Student: What are we starting from, and how does it sit on the target?

Tutor: The target is XisI from Cyanophyceae, and the binder is a nanobody that has no convincing modelled position on it at the outset. Every structure and outcome here is computed, and none comes from a binding measurement.

Student: So these are the two chains, each numbered sequentially from its first residue.

Target: MAQLEKYRNSIKKVLTEYHKWVSGSANLDQESCLVFDEIHDQYFWLFMGWEGKKKIRNIQVHIRIKNDKIYIEEDWTEEGIANELLTEGVPKEDIVLAFHDPESRKFTEFAVV

Starting nanobody: QVQLQESGGGLVQPGGSLRLSCAASGSTSSIYVMGWYRQVPGKERELVATITTYGRTTFADSARGRFTISRGNAKNTVYLQMNNLKPEDTAVYYCWSLGLNLYTADTWGQGTQVTVSS

In silico complex, binder last:
């Protein structure tokens, strides 16, 4: 399997596991949604629905592939998507914590770009 | 949310030593980097030292060779050992952390004063 295809599969696996975990909830006001665009490598996990009278679309995770690296653009998970990807075998140098500014990324063992 | 609490600051003579401690509490499981910045009034905060959960350290040039950074058990305490202190080390020292999610993004403590003077 090509490296990029392995990364796509790892991303989908991680997000699908979160989606399955929350789908056991009987919350009629909000719905867990996965959006995978494998052509442009954009991957979302989000909630759509209502908080009271307020319509919401709350992105929990946004991941994209850019320049053969996995960019985590948004991450509201407790354990961190980066940890999940490391468990799947993605090397640190191919993960960008894109929700941190580039200067802060320099203090990590993850890629800056 | 993460809260950071510094301790160990104070007044010390030139050539002396201090050990700063920082304890993290709250949602600490995704904290990846902890470290220290310092600030002299009227200047920007500047890096002193960092340490990752895997033990990789970074030091500012001014701290290299005189300061060491280490982690406590359970990954939610960090220590800064400051030796051979000089008057120019006088500053407010801030604990800082960086996490793997947006709940534990860029977090700062309240600061602890270090004063190096006769």
């Amino acid at each position: 399997m090509a490296q990029l295809e392995k990364y796509r599969n790892s991303i989908k696996k991680v997000l699908t596991e979160y989606h399955k975990w929350v789908s056991g909830s009987a919350n009629l006001d909000q719905e867990s949604c996965l959006v995978f665009d494998e052509i442009h490598d954009q991957y979302f996990w989000l909630f759509m629905g209502w908080e009271g009278k307020k319509k919401i679309r709350n992105i929990q995770v946004h991941i994209r592939i850019k320049n053969d690296k996995i960019y985590i653009e948004e991450d509201w998970t407790e354990e961190g998507i980066a940890n999940e990807l490391l468990t799947e075998g993605v090397p640190k140098e191919d993960i960008v914590l894109a929700f941190h500014d580039p200067e802060s990324r320099k203090f990590t063992e993850f890629a800056v770009v | 949310q993460v809260q950071l609490q510094e301790s160990g600051g104070g007044l010390v003579q030139p050539g002396g030593s201090l050990r700063l401690s920082c304890a993290a509490s709250g949602s600490t499981s995704s904290i990846y980097v902890m470290g220290w910045y310092r600030q002299v009034p009227g200047k920007e905060r500047e890096l002193v030292a960092t340490i990752t959960t895997y033990g990789r350290t970074t030091f500012a040039d001014s701290a290299r060779g005189r300061f060491t950074i280490s982690r406590g058990n359970a990954k939610n305490t960090v220590y800064l050992q400051m030796n051979n202190l000089k008057p120019e080390d006088t500053a407010v020292y801030y604990c800082w952390s960086l996490g793997l999610n947006l709940y534990t993004a860029d977090t700062w403590g309240q600061g602890t004063q270090v004063t190096v003077s006769s």

Tutor: Yes. Each variant is made from the best design so far, the incumbent, and compared with it.

Student: What does Y103F do in the binder's CDR3?

Tutor: It is predicted to be harmless, but no improvement. F103 rests against target W76, though the starting design offers no reliable contacts for comparison. Y103 stays.

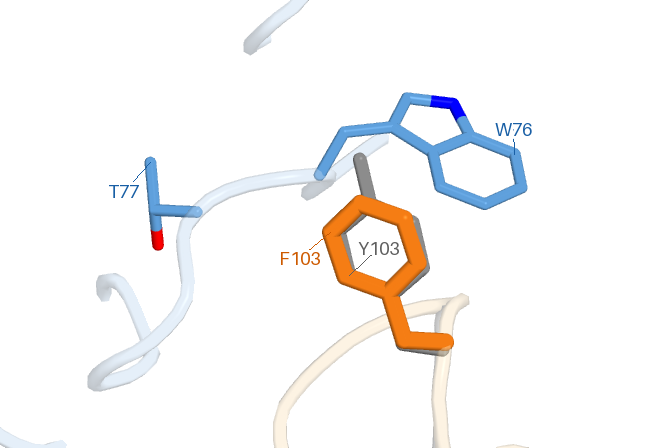
Y103F near target W76 and T77, with the old side chain gray, the new one orange and target residues blue. Throughout, dashed lines are the polar contacts of just the one model drawn; the text follows the consensus of the predictions, so the two can differ.

Student: And L102N, next door?

Tutor: The modelled interface improves, and this becomes the incumbent. The binder now takes a definite position, with N102 lying against target D75, W76 and F99. Both its backbone and its side chain hydrogen-bond to the backbone of D75. That side-chain bond, impossible for leucine, may help settle the loop.

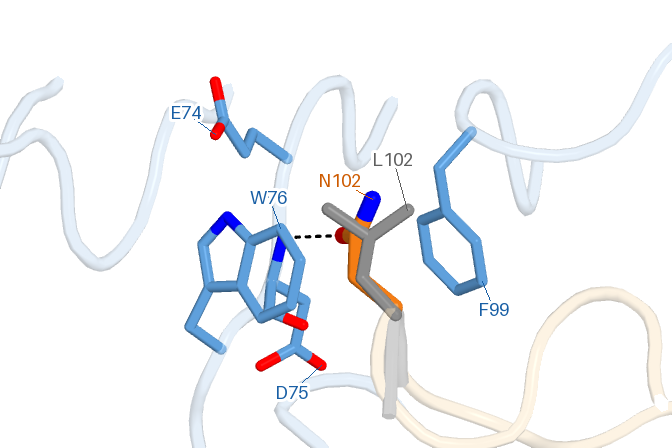
L102N with target E74, D75, W76 and F99.

Student: What about N102R?

Tutor: The predicted effect is neutral, so N102 remains. Arginine keeps the packing and the backbone bond to target D75, but trades asparagine's side-chain bond for packing and a salt bridge with target E74. The exchange seems roughly even.

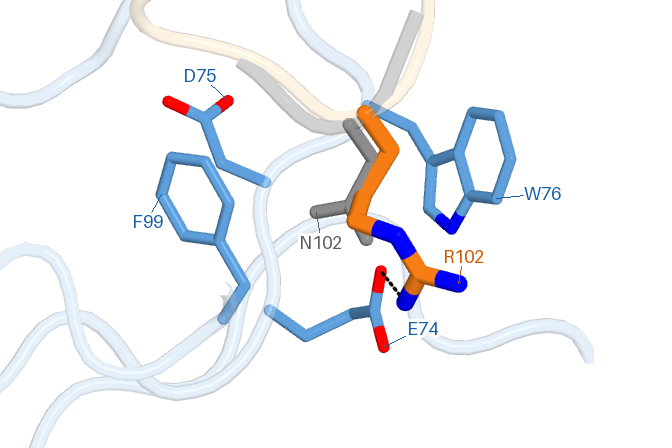
N102R with target E74, D75, W76 and F99.

Student: How do Y32F, Y54W and Y103S fare together?

Tutor: This variant is less likely to bind, by the model, and is dropped. In CDR1, F32 stays on target T108 and F110 and reaches L97 and H100, but loses tyrosine's packing and hydrogen bond with E109. In CDR2, W54 adds target F110 to its contacts with K92 and E109, while S103 still touches target W76. The lost bond is a suspect, but this variant cannot separate the mutations.

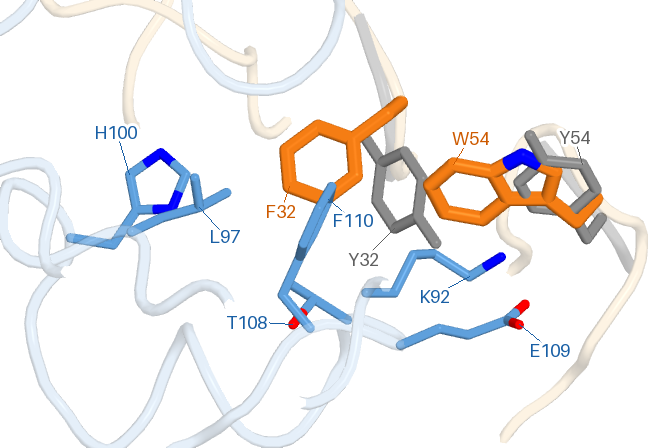
Y32F and Y54W with target K92, L97, H100, T108, E109 and F110.

Student: What happens with A105P in CDR3?

Tutor: The modelled interface is about as good as before, and A105 stays. Alanine only grazes target H100, and proline makes no lasting contact, so probably little is at stake here.

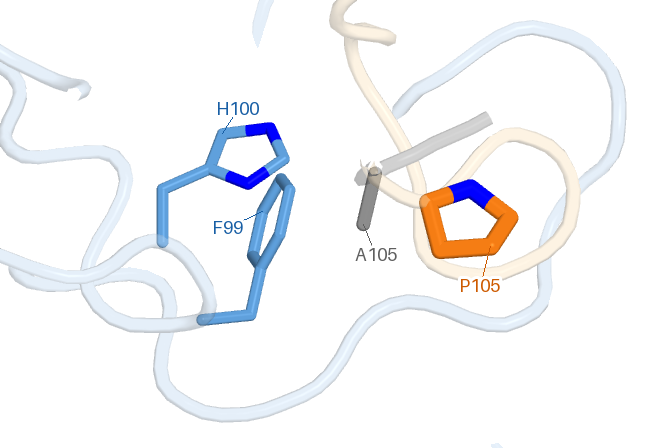
A105P near target F99 and H100.

Student: And N101T?

Tutor: It is predicted to be helpful and is carried forward. Threonine keeps the packing on target D75 but gives up asparagine's hydrogen bonds to the backbone of target T77 and E78. Binder Y103 gains contact with T77. The branched side chain may suit the loop's shape, but the contacts alone do not explain the gain.

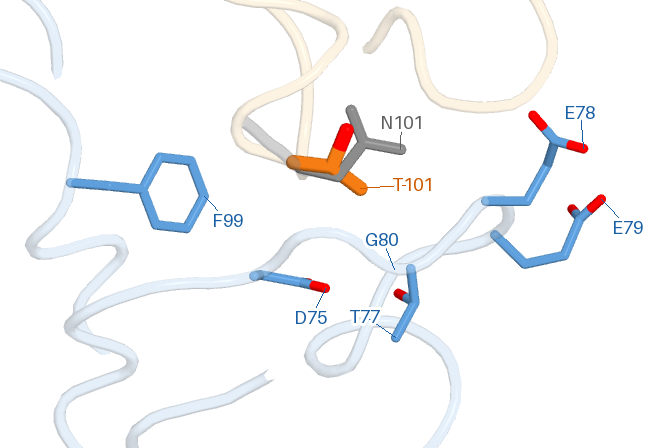
N101T with target D75, T77, E78 and E79.

Student: What does N102P do?

Tutor: The modelled interface deteriorates sharply, leaving no dependable pose, and N102 is kept. Asparagine and arginine both bond through their backbone to target D75. Proline lacks a backbone NH and restricts the loop's shape, either of which could disrupt that pairing.

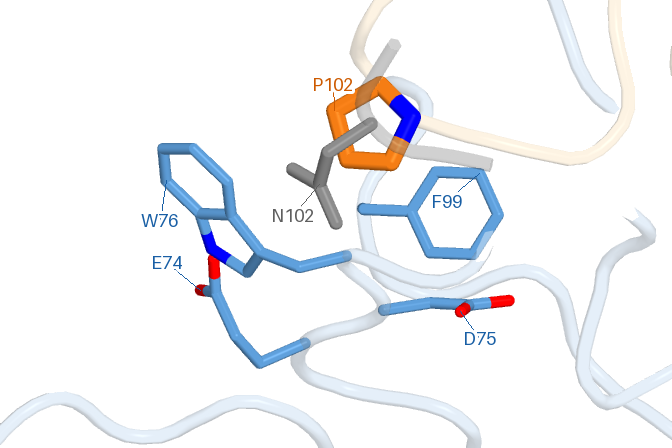
N102P with target E74, D75, W76 and F99.

Student: How about L100K, also in CDR3?

Tutor: Its predicted effect is strongly negative, so it is discarded. Binder L100 sits against target F110, whereas the lysine variant cannot be placed with confidence. A charge is probably unwelcome on this hydrophobic patch.

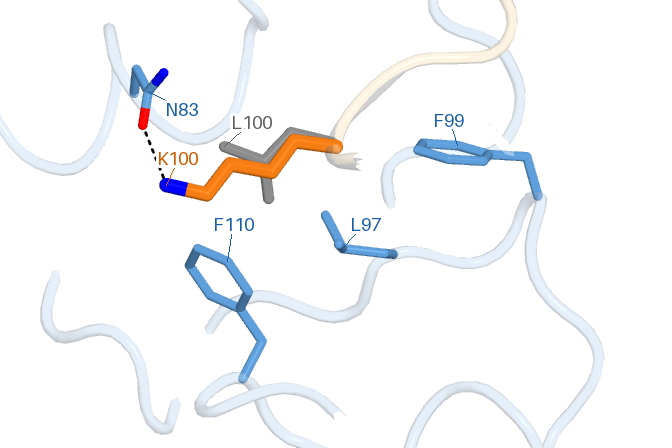
L100K with target N83, L97, F99 and F110.

Student: And N102Y?

Tutor: That is predicted to be harmful, and the incumbent stands. Tyrosine keeps the backbone bond to target D75 and touches E74, W76 and F99, but loses the packing and side-chain bond with D75. Unlike arginine, it offers no salt bridge in return, which may explain the difference. A new bond from binder S30 to the backbone of target E78 is apparently not enough.

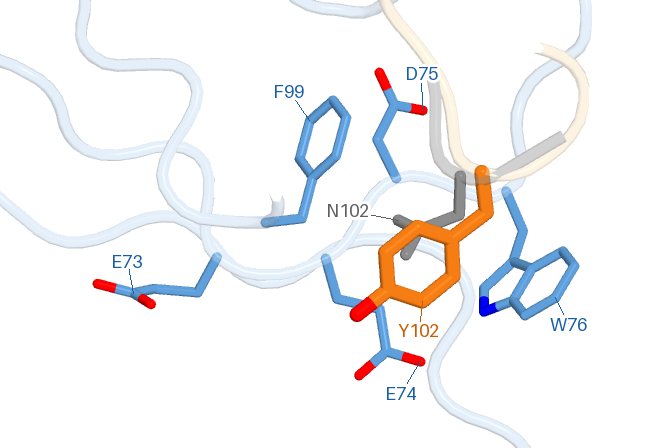
N102Y with target E74, D75, W76 and F99.

Student: What comes of combining Y32K, L100M and T101I?

Tutor: By the model, the binder is far less likely to bind, and none of them is kept. In the incumbent, Y32 contacts target T108, E109 and F110, L100 touches F110, and T101 touches D75. The variant has no reliable pose, so the blame cannot be assigned.

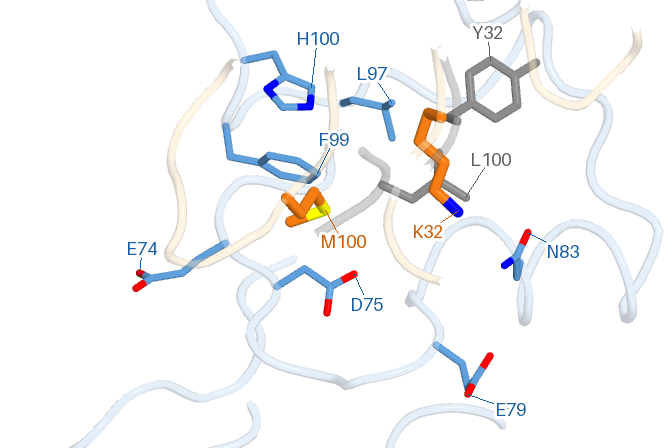
L100M and Y32K, laid onto the incumbent's pose, with target N83, L97, F99 and H100.

Student: What about T58I in CDR2?

Tutor: The predicted effect is positive, giving a new incumbent. Threonine has no stable contact, while isoleucine reaches target F107. Covering that aromatic ring with a larger nonpolar side chain plausibly outweighs the contact that binder V33 loses with target T108.

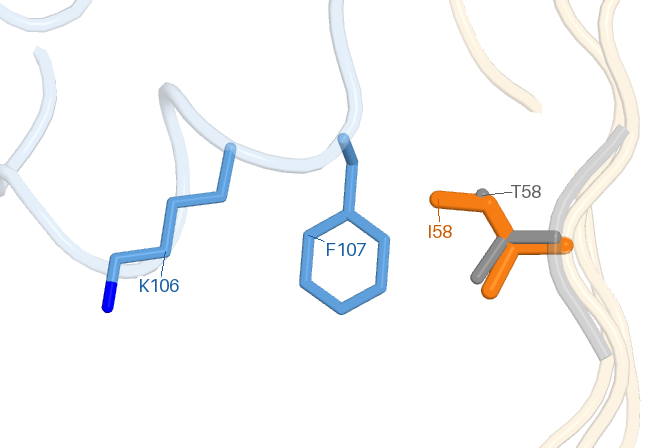
T58I with target K106 and F107.

Student: And Y32F by itself?

Tutor: It is predicted to be very harmful, so Y32 stays. The ring still lies on target T108 and F110, but without the hydroxyl its hydrogen bond to E109 disappears. Elsewhere, binder Y54 leaves target K92, while binder V33 and N102 gain contacts. Since only the hydroxyl is removed, its bond looks important.

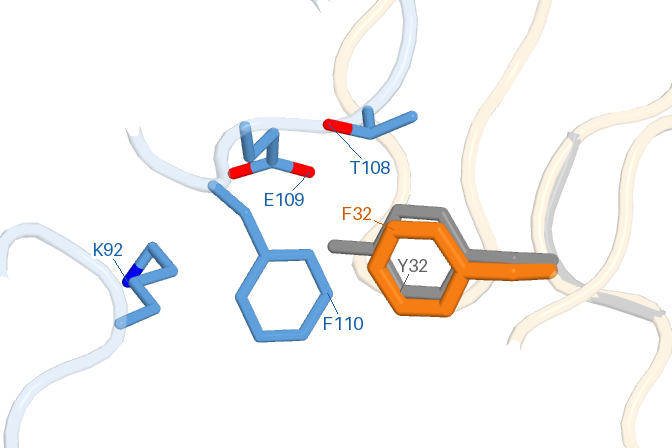
Y32F with target K92, T108, E109 and F110.

Student: How does D106P in CDR3 fare?

Tutor: It is predicted to be harmless, with no gain, and is not adopted. Aspartate just brushes target H100, and proline brushes H100, D101 and S104. Binder Y54 loses its packing on target E109 at no evident cost. Position 106 seems peripheral.

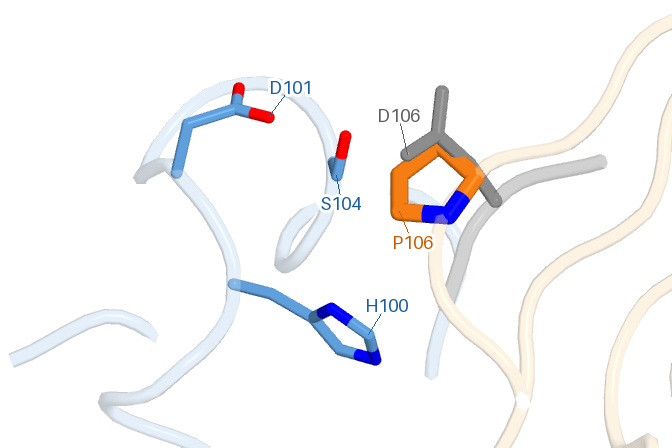
D106P with target H100, D101 and S104.

Student: What does L98R do in that loop?

Tutor: The modelled interface deteriorates badly, and L98 is retained. Leucine fits against target H100 and S104, but with arginine no trustworthy pose emerges. A long, charged side chain may not fit that space.

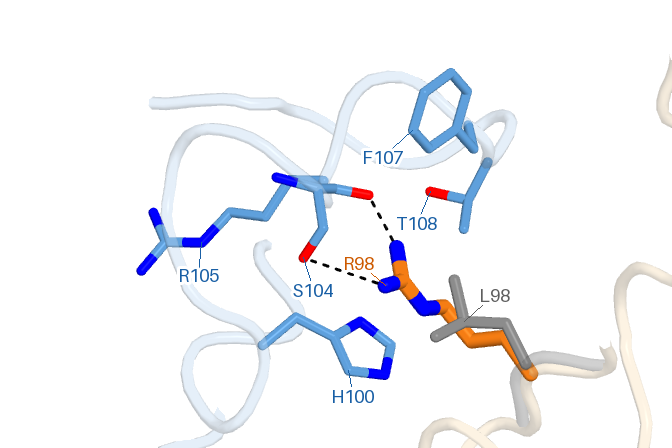
L98R with target H100, S104, R105 and F107.

Student: And S30I, G99S and N102R together?

Tutor: This variant is more likely to bind, by the model, and all its mutations are carried forward. In CDR1, S30 skims target E78 and E79, while I30 makes no consistent contact. Binder S99 keeps glycine's backbone bond to target H100. R102 again swaps a side-chain bond with target D75 for a salt bridge with E74.

Hydrogen bonds appear from binder T28 to target E78, from binder Y32 to the backbone of target E109, and from binder T101 to the backbone of target T77. Binder S29, V33 and Y103 lose contacts with target E78, F107 and W76, respectively. N102R alone is neutral in an earlier background, so no single mutation can take the credit.

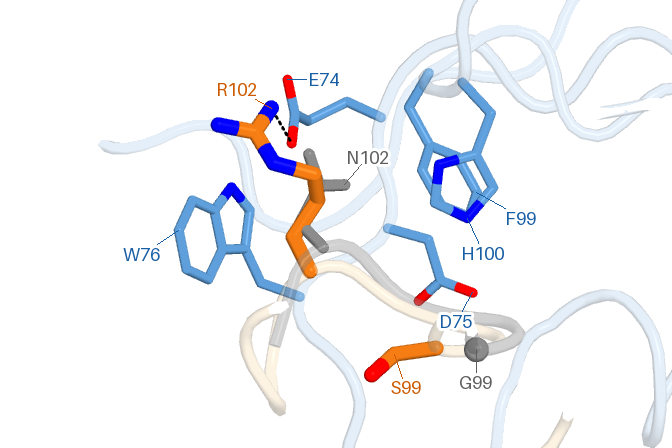
N102R and G99S with target E74, D75, W76, F99 and H100.

Student: What about R102N, Y103D and A105D?

Tutor: The predicted effect is strongly negative, and the incumbent holds. N102 regains its side-chain bond to target D75 but lacks the salt bridge with E74. D103 loses tyrosine's packing on target T77 and E78, and position 105 remains out of contact. Binder T101 also lets go of target T77, and binder T28 loses its bond to target E78. Adding negative charge near this acidic stretch may be the problem.

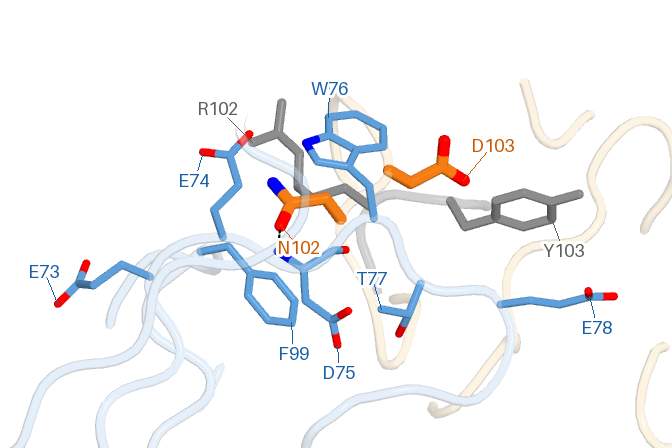
R102N and Y103D with target E74, D75, W76, T77 and E78.

Student: And Y103D alone?

Tutor: The modelled interface deteriorates greatly, so Y103 stays. Aspartate gives up the packing on target T77 and E78 and scarcely reaches D75 and W76, while binder T101 loses its packing on T77. Lost surface contact and charge repulsion are both plausible causes. This mutation could by itself account for the previous variant's decline.

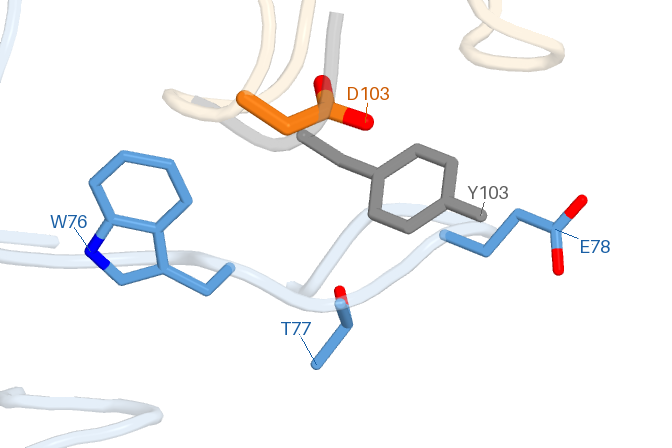
Y103D with target W76, T77 and E78.

Student: Which design comes out best overall?

Tutor: The one carrying S30I, T58I, G99S, N101T and L102R. It has a confidently modelled interface and is predicted to be far more likely to bind than the start.

Final nanobody: QVQLQESGGGLVQPGGSLRLSCAASGSTSIIYVMGWYRQVPGKERELVATITTYGRTIFADSARGRFTISRGNAKNTVYLQMNNLKPEDTAVYYCWSLSLTRYTADTWGQGTQVTVSS

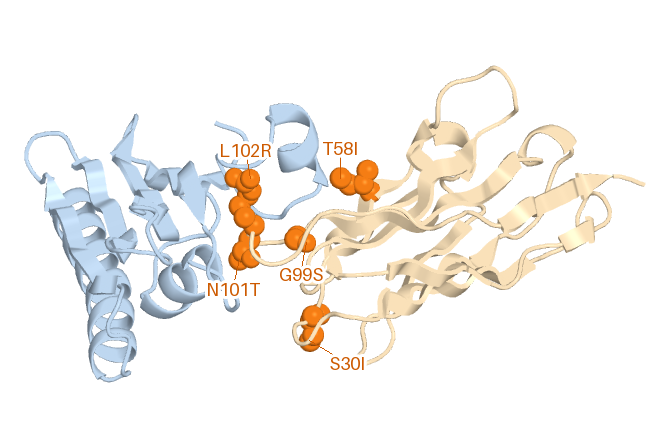
The whole final complex, with the target pale blue, the binder pale orange and side chains that differ from the start as orange spheres.

Student: So what does this target want from a binder?

Tutor: Along the target's acidic stretch from E74 to E78, the predictions favor a binder backbone at 102 that can pair with D75, with arginine or asparagine as the side chain. They favor threonine over asparagine at 101, and tyrosine at 103, where phenylalanine is tolerated in the starting design.

They also favor nonpolar packing, with binder L100 on target L97 and F110, binder L98 on target H100 and S104, and binder I58 joining L47, T50 and W96 around target F107. Target E109 takes hydrogen bonds from binder T52 and Y32, whose hydroxyl appears especially valuable. Binder Y54 bonds to target N83, and binder R56 to the backbone of target K106 and T108.

In the binder, the predictions argue against proline or tyrosine at 102, positive charge at 98 or 100, aspartate at 103, and removing the hydroxyl at 32. Positions 105 and 106 tolerate proline but gain nothing from it.